Substitutions in a minibinder against a Bacillaceae Fic family protein

The target is a Fic family protein from Bacillaceae, or possibly one domain of it: MQEQINQLFEWYERNKDSLHPIALASHFHFRLVYIHPFADGNGRTARLVMNLILMQHGYPPAIIKAAPEHRLRYYGTLEKASIEGDIEPFVTLVADCVEESLQQYLQGLGIDKQGDDE

The starting design is a 72-residue minibinder: SAAERIANLIKEIVAEGLPPQNISPAIEFLEDYIEDLEEERKTSTEPEDKDILREAAAEAHSVLLRTKAALQ

Co-folded model of the target and the binder:
């Protein structure tokens, strides 16, 4: 358990400046959930870190919608990565979520009616 | 521990700076994460687990405060 966590963070440090941010964040999320270091909350923790990595690099967050079809795709792509070693469907899912959020960000950037707080 | 490594990474990401448009979303994610840690701490029966969760929540709260300060 601890060794797997050490290896994950060593991998992150080695790749954080060279991998595309979506790939970096997606791989981190998958590996953290796969290692399963916590009794509960592994998915939420993985989504937190994934989205902080994305947002650090200027991307909007990847939001996994609550509707059943979106959740089935989320779990199904993670399962495929775990069982078949094929993470690309999960990376694609994250990219799709980022794209959806990006349109919302562009809309929000055009509107600052209230002079916003400091 | 895994909790400590995660807390340190979150701290480093925020310390390096978030783009302004991402500060509010980051606050929301951190608040949800802290809420989850507190819920897990409430339901845990092991004293050692409660201490680990308390420390993780305190570290995450420190990061949350730094993130909110960046809104200025």
């Amino acid at each position: 358990m601890q060794e797997q966590i050490n290896q994950l963070f060593e991998w992150y440090e080695r790749n954080k400046d060279s991998l595309h941010p979506i790939a970096l964040a997606s791989h981190f999320h998958f590996r953290l959930v796969y290692i399963h270091p916590f009794a509960d909350g592994n998915g939420r923790t993985a989504r937190l870190v994934m989205n902080l990595i994305l947002m650090q690099h200027g991307y909007p967050p990847a939001i996994i919608k609550a509707a059943p079809e979106h959740r089935l795709r989320y779990y199904g792509t993670l399962e495929k990565a775990s069982i078949e070693g094929d993470i690309e469907p999960f990376v694609t899912l994250v990219a799709d979520c980022v794209e959806e959020s990006l349109q919302q960000y562009l809309q929000g950037l055009g509107i600052d009616k209230q002079g916003d707080d400091e | 521990s895994a909790a400590e490594r995660i807390a340190n990474l979150i701290k480093e990401i925020v310390a390096e700076g978030l783009p302004p448009q991402n500060i509010s979303p980051a606050i929301e994610f951190l608040e949800d994460y802290i809420e989850d840690l507190e819920e897990e701490r409430k339901t845990s029966t092991e004293p050692e687990d409660k201490d680990i969760l308390r420390e993780a929540a305190a570290e995450a709260h420190s990061v949350l405060l730094r993130t909110k300060a960046a809104l200025q």

Every structure and every effect on binding described here is a computed prediction, not a measurement.

Trial 1. We begin with R5→I, E16→N and Q21→R. On the binder's first helix, R5 lies against target I5 and F9 and hydrogen-bonds to N6, while E16 hydrogen-bonds to target Q56. Q21, on the second helix, touches target Y105. Predicted affinity is far lower than for the starting design, which remains the running best. The variant cannot be placed reliably on the target. Disrupted hydrogen bonds could be responsible, but no substitution can be singled out.

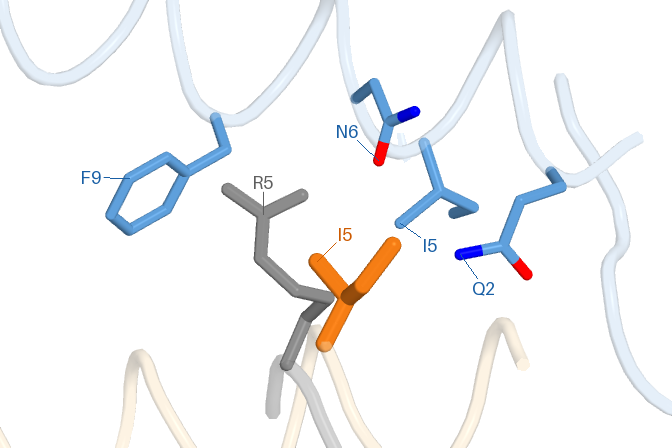
R5→I, with the old side chain in gray, the new one in orange, and target Q2, I5, N6 and F9 in blue. The close-ups each come from a single predicted structure, whose polar contacts are dashed; the discussion ignores those that don't recur across predictions.

Trial 2. L18→G is paired with D36→N. Binder L18, in the loop after the first helix, rests on target M55 and Q56, and D36, on the second helix, meets target R44. The computed binding outlook is strongly negative, and both are dropped. There is no trustworthy pose to inspect. Glycine removes a hydrophobic side chain and may loosen the loop, while asparagine gives up a negative charge beside an arginine; either could matter.

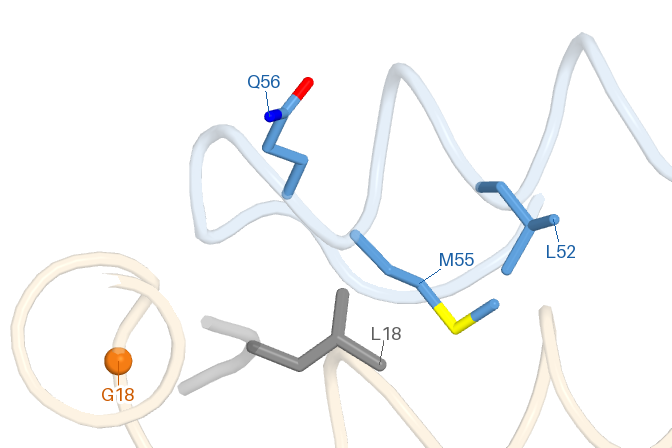
L18→G, overlaid on the earlier design's pose, with target L52, M55 and Q56.

Trial 3. Next come A2→I and Q72→N. Binder A2, early in the first helix, sits against target I5, P37 and F38, whereas the C-terminal Q72 makes no consistent contact. Predicted binding moves downward, so the starting design stays. The isoleucine touches the same residues as the alanine, and position 72 is still unengaged, so the contacts do not explain the loss. The site at position 2 may simply suit a small side chain.

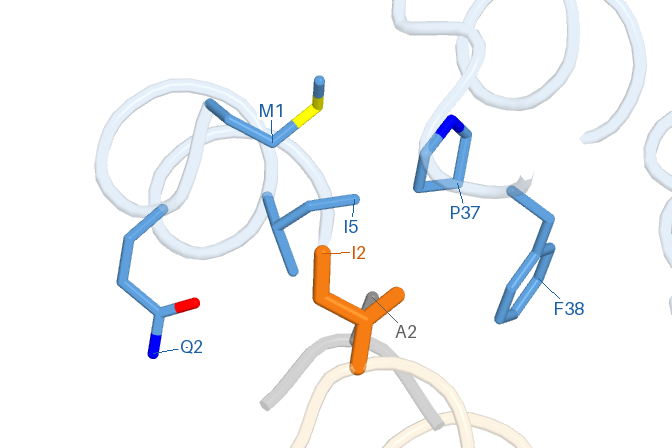
A2→I beside target I5, P37 and F38.

Trial 4. P25→F replaces a proline in the binder's second helix that only grazes target M55 and P61. The variant's modelled affinity is lower than that of the running best, and it is set aside. The phenylalanine does settle against target P61 and Y105, so added contact is not enough. Perhaps the ring is awkward to accommodate, or the proline helps shape this stretch of helix.

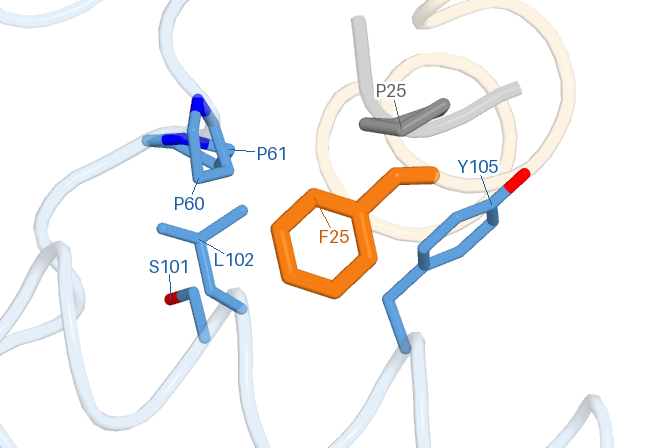
P25→F near target P60, P61 and Y105, with the old binder overlaid on the new pose.

Trial 5. This trial combines E12→R, N22→Y and D36→F. On the first helix, binder E12 sits near the like-charged target E13. On the second, N22 touches target M55 and hydrogen-bonds to the backbone of M55 and Y59, and D36 lies against target R44. The predicted outlook for binding is positive, and the variant becomes the running best. R12 forms a salt bridge with target E13, although it also approaches the positive K16. Y22 spreads over target M55, G58, Y59 and P60 and hydrogen-bonds to the G58 backbone, while F36 meets target F38, G41 and R44. Charge complementarity and broader packing are both plausible contributors, but their shares cannot be separated.

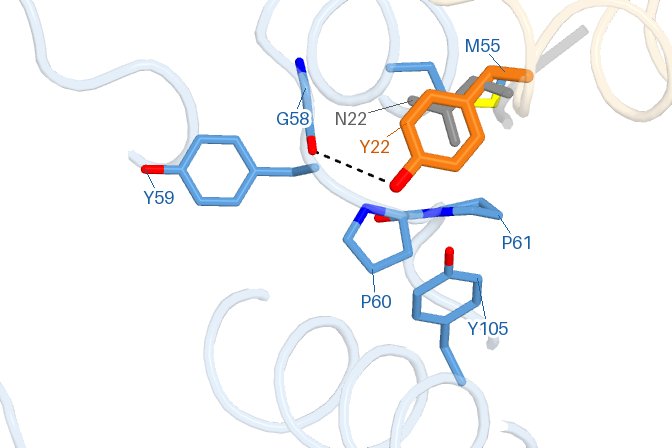
N22→Y with target M55, G58, Y59 and P60.

Trial 6. I10→L and F29→Q are made together. On the first helix, binder I10 contacts target L48 and L52; on the second, F29 lies across target L48, N51, M55 and P61. Computed binding moves sharply upward, and both substitutions are carried forward. L10 reaches target V49 as well as L48 and L52, Q29 hydrogen-bonds to target N51, and binder I13 picks up target I53. An amide is probably a better partner for N51 than a nonpolar ring, and leucine generally suits a helix better than isoleucine, but neither change is tested alone.

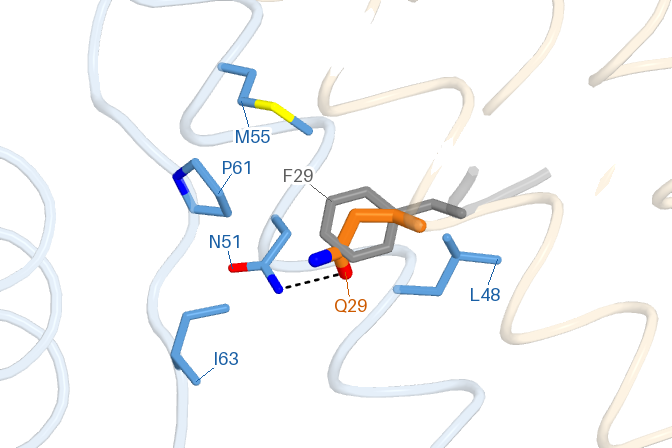
F29→Q among target L48, N51, M55, P61 and I63.

Trial 7. K50→F changes a lysine on the binder's third helix that has no lasting contact with the target. Predicted affinity is higher, making this the running best. F50 rests against target D40, which suggests that the ring helps the third helix cover that loop. The first helix also resettles: binder R5 gains target I5, binder I6 trades target F38 and T45 for F9 and F28, and binder L10 loses target V49. The benefit may therefore not be purely local.

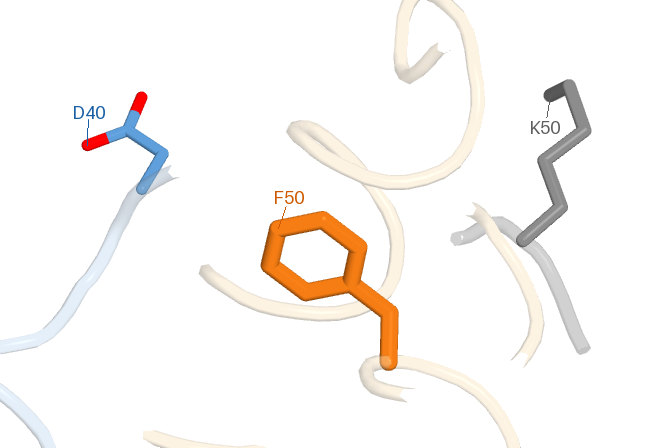
K50→F beside target D40, with the old binder overlaid on the new pose.

Trial 8. F36→W enlarges the second-helix ring that lies on target G41 and R44. The modelled binding outlook is about neutral, so F36 stays. Tryptophan keeps those contacts and adds target D40, while binder Q21 gains target Y105 and binder Y33 gains target R44. Phenylalanine presumably already supplies whatever useful packing this site offers.

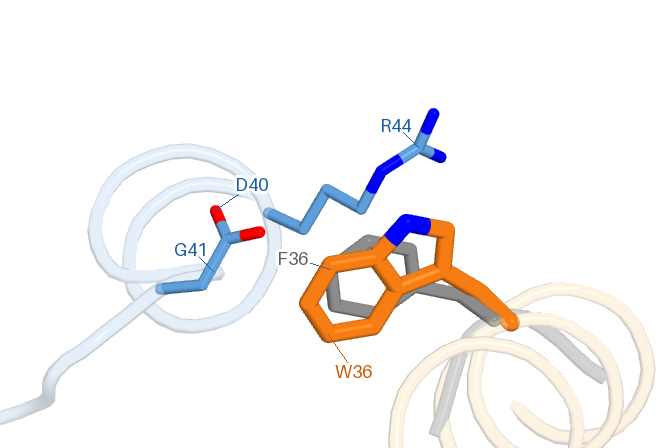
F36→W with target D40, G41 and R44.

Trial 9. A3→Q lengthens a first-helix residue that just brushes target F38. Predicted binding moves in neither direction, and the alanine is retained. Q3 now lies against target F38, as does binder I6, but on the third helix D49 loses target F38 and F50 loses target D40. The gains on one helix may be cancelled by the losses on the other.

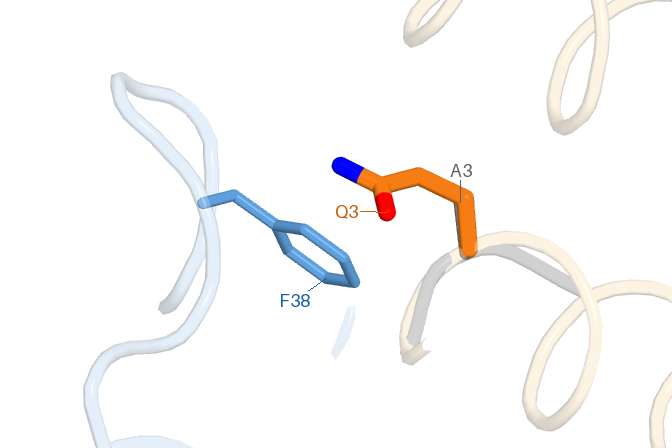
A3→Q next to target F38.

Trial 10. Here the substitutions are L10→V, Y22→E and D49→Y, one on each helix. Binder L10 touches target L48, Y22 covers target M55, G58, Y59, P60 and Y105 with its hydrogen bond to the G58 backbone, and D49 touches target F38. Computed affinity is similar to that of the running best, and none is kept. V10 contacts target L52 instead, and E22 retains only target M55. Y49 stays on target F38 and hydrogen-bonds to the backbone of target D40, which binder F50 no longer touches. These changes may offset one another, or each may matter little.

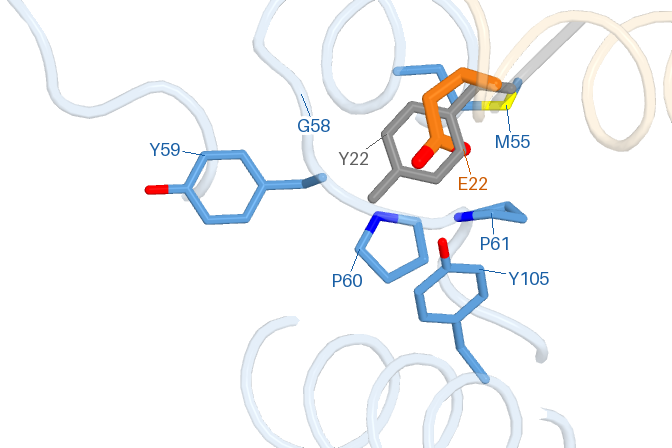
Y22→E with target M55, G58, Y59, P60 and Y105.

Trial 11. L18→A trims the binder loop residue resting on target M55 and Q56. The outlook for binding is predicted to be neutral, and L18 remains. Alanine hardly reaches either partner, and binder P19 shifts from target Q56 to G58. The leucine's packing thus looks dispensable here. That points toward glycine's flexibility or D36→N as the trouble in trial 2, although the surrounding design has since changed.

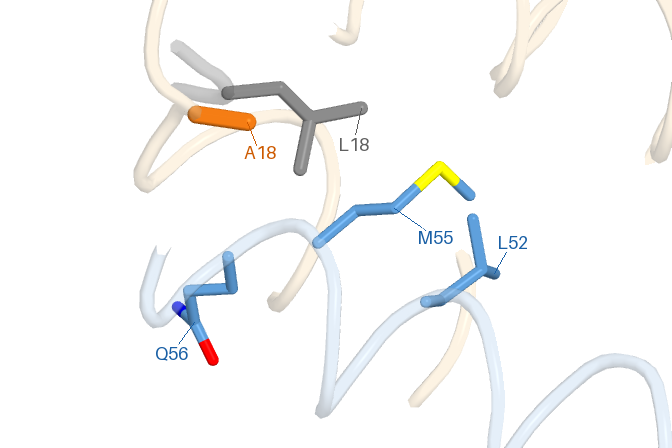
L18→A near target L52, M55 and Q56.

Trial 12. R5→Q replaces the first-helix arginine that lies along target I5 and F9 and hydrogen-bonds to N6. Modelled binding shows no real shift, so the running best stands. Glutamine preserves those interactions and adds a hydrogen bond to target Q2, which also bonds to the backbone of binder A2. A long polar side chain seems sufficient here, with or without a charge.

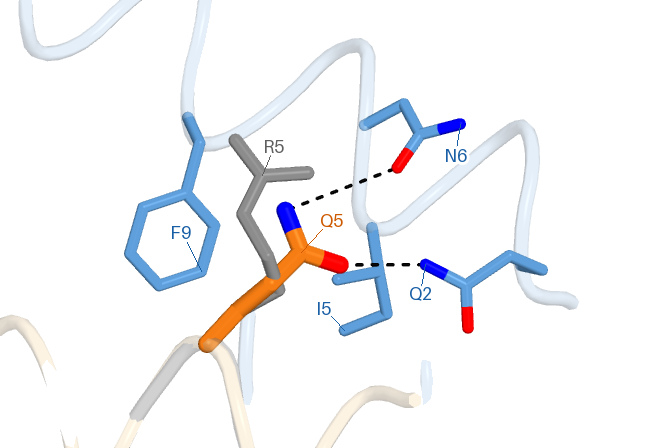
R5→Q among target Q2, I5, N6 and F9.

Trial 13. I6→K comes with F50→L. Binder I6, on the first helix, sits against target F9, F28 and L32, and F50, on the third, touches target D40. Predicted affinity is far lower than for the running best, and the pair is discarded. No dependable model of the complex emerges. The likeliest cause is the cost of putting a charged lysine into a hydrophobic patch, though losing the ring at position 50 may contribute.

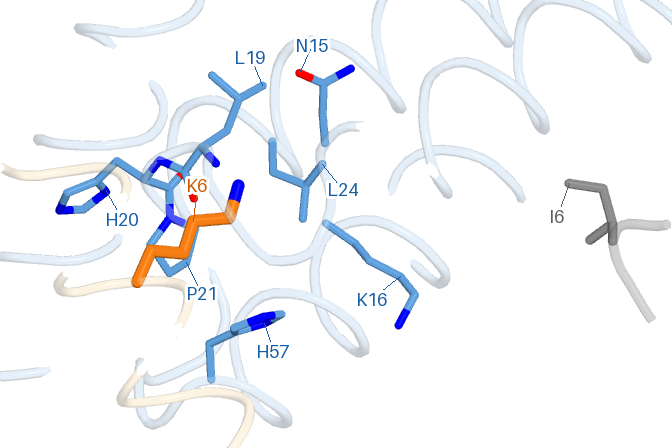
I6→K, overlaid on the earlier design's pose, with target N15, K16, L19, H20, P21, L24 and H57.

Trial 14. F36→Y adds a hydroxyl to the binder ring lying against target G41 and R44. The computed binding outlook is essentially neutral, and phenylalanine is kept. Tyrosine holds the same packing and hydrogen-bonds to the backbone of target G41. That bond may do little more than replace one made with water.

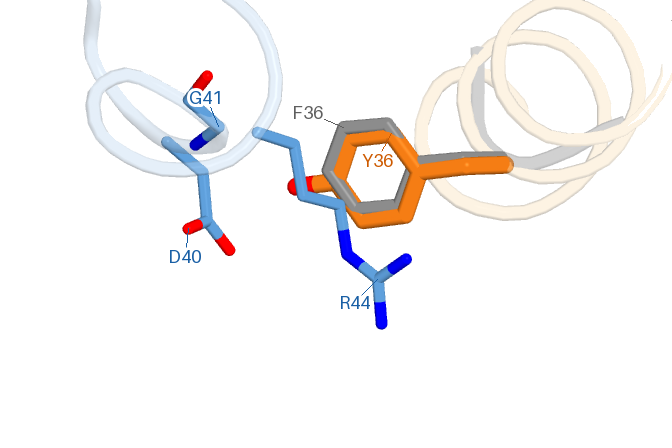
F36→Y beside target D40, G41 and R44.

Trial 15. Y22→L and F36→L exchange two second-helix rings for leucines. Binder Y22 spans target M55, the G58 to P60 loop and Y105, and F36 meets target G41 and R44. Predicted binding stays roughly level, and neither is adopted. L22 keeps target M55 and G58 without the backbone hydrogen bond, L36 keeps target R44, and binder E40 forms a salt bridge with that arginine. Neither ring appears essential, though the salt bridge could be masking a loss.

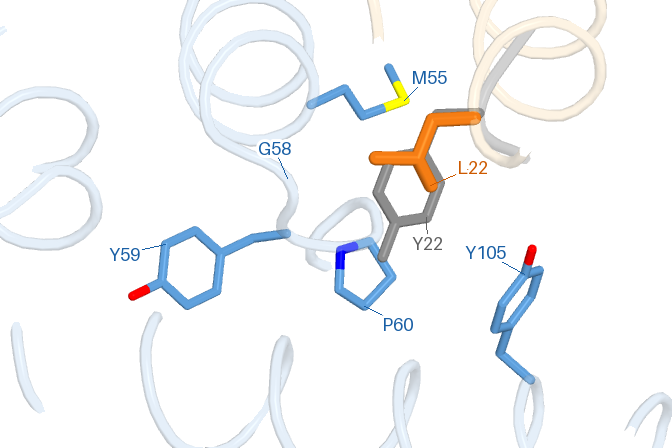
Y22→L with target M55, G58, Y59, P60 and Y105.

Trial 16. Y22→P is combined with E40→H, at opposite ends of the second helix. Binder Y22 covers target M55, Y105 and the G58 to P60 loop, while E40 sits near the like-charged target D40. Expected affinity is similar to that of the running best, which is retained. P22 touches only target M55, and H40 hydrogen-bonds to target D40. Binder P25 also gains target P61, and binder Y33 gains target R44. Relief of the repulsion may balance the lost packing, or the tyrosine may contribute less than its footprint suggests.

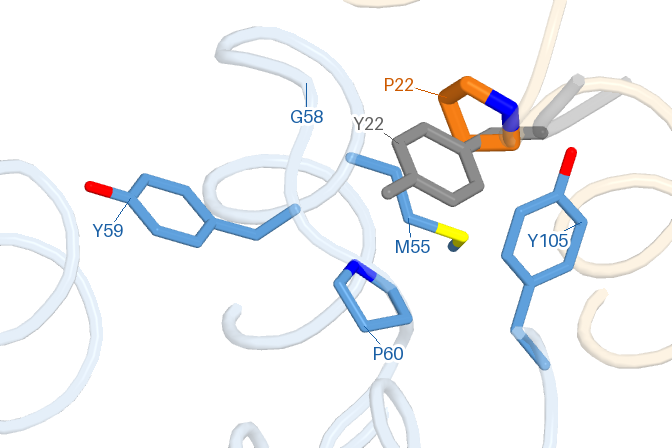
Y22→P near target M55, G58, Y59, P60 and Y105.

The best design overall comes from trial 7. It carries L10, R12, Y22, Q29, F36 and F50 as its new residues and is predicted to bind far better than the start, with a confidently modelled interface.

Its sequence is: SAAERIANLLKRIVAEGLPPQYISPAIEQLEDYIEFLEEERKTSTEPEDFDILREAAAEAHSVLLRTKAALQ

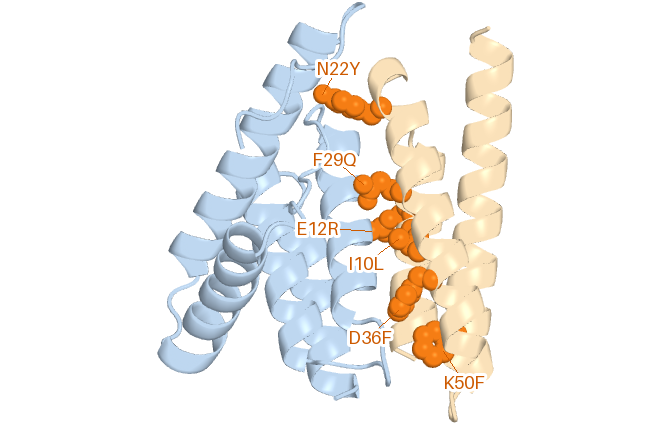
The whole final complex, with the target in pale blue, the binder in pale orange, and side chains that differ from the start as orange spheres.

Against this target, the predictions favor a first helix with a hydrophobic face: a small A2 against target I5, P37 and F38, I6 and L9 on the patch around target F9 and F28, and L10 and I13 on target L48 and L52. Polar binder residues border that face, with arginine or glutamine at position 5 for target N6, R12 opposite target E13, and E16 for target Q56.

On the second helix, the favored design offers Q29 as a hydrogen-bond partner for target N51, a change that arrives together with L10 in a large predicted gain. Binder A26 meets target M55, L30 and Y33 cover target L48, and Y33 hydrogen-bonds to target T45. Binder positions 22 and 36 look permissive: every residue tried at 22 keeps contact with target M55, and aromatic residues or leucine at 36 all lie against target R44. On the third helix, phenylalanine at 50 beside target D40 is the only substitution that improves predicted binding by itself, and binder D49 and L53 cover target F38.

The predictions argue against phenylalanine at binder position 25. With less certainty, since these come in combinations, they also disfavor a charge at 6, extra bulk at 2, glycine at 18 together with asparagine at 36, and the joint replacement of R5, E16 and Q21. Extra contacts or hydrogen bonds at positions 3, 5 and 36 of the final design leave predicted binding about where it is.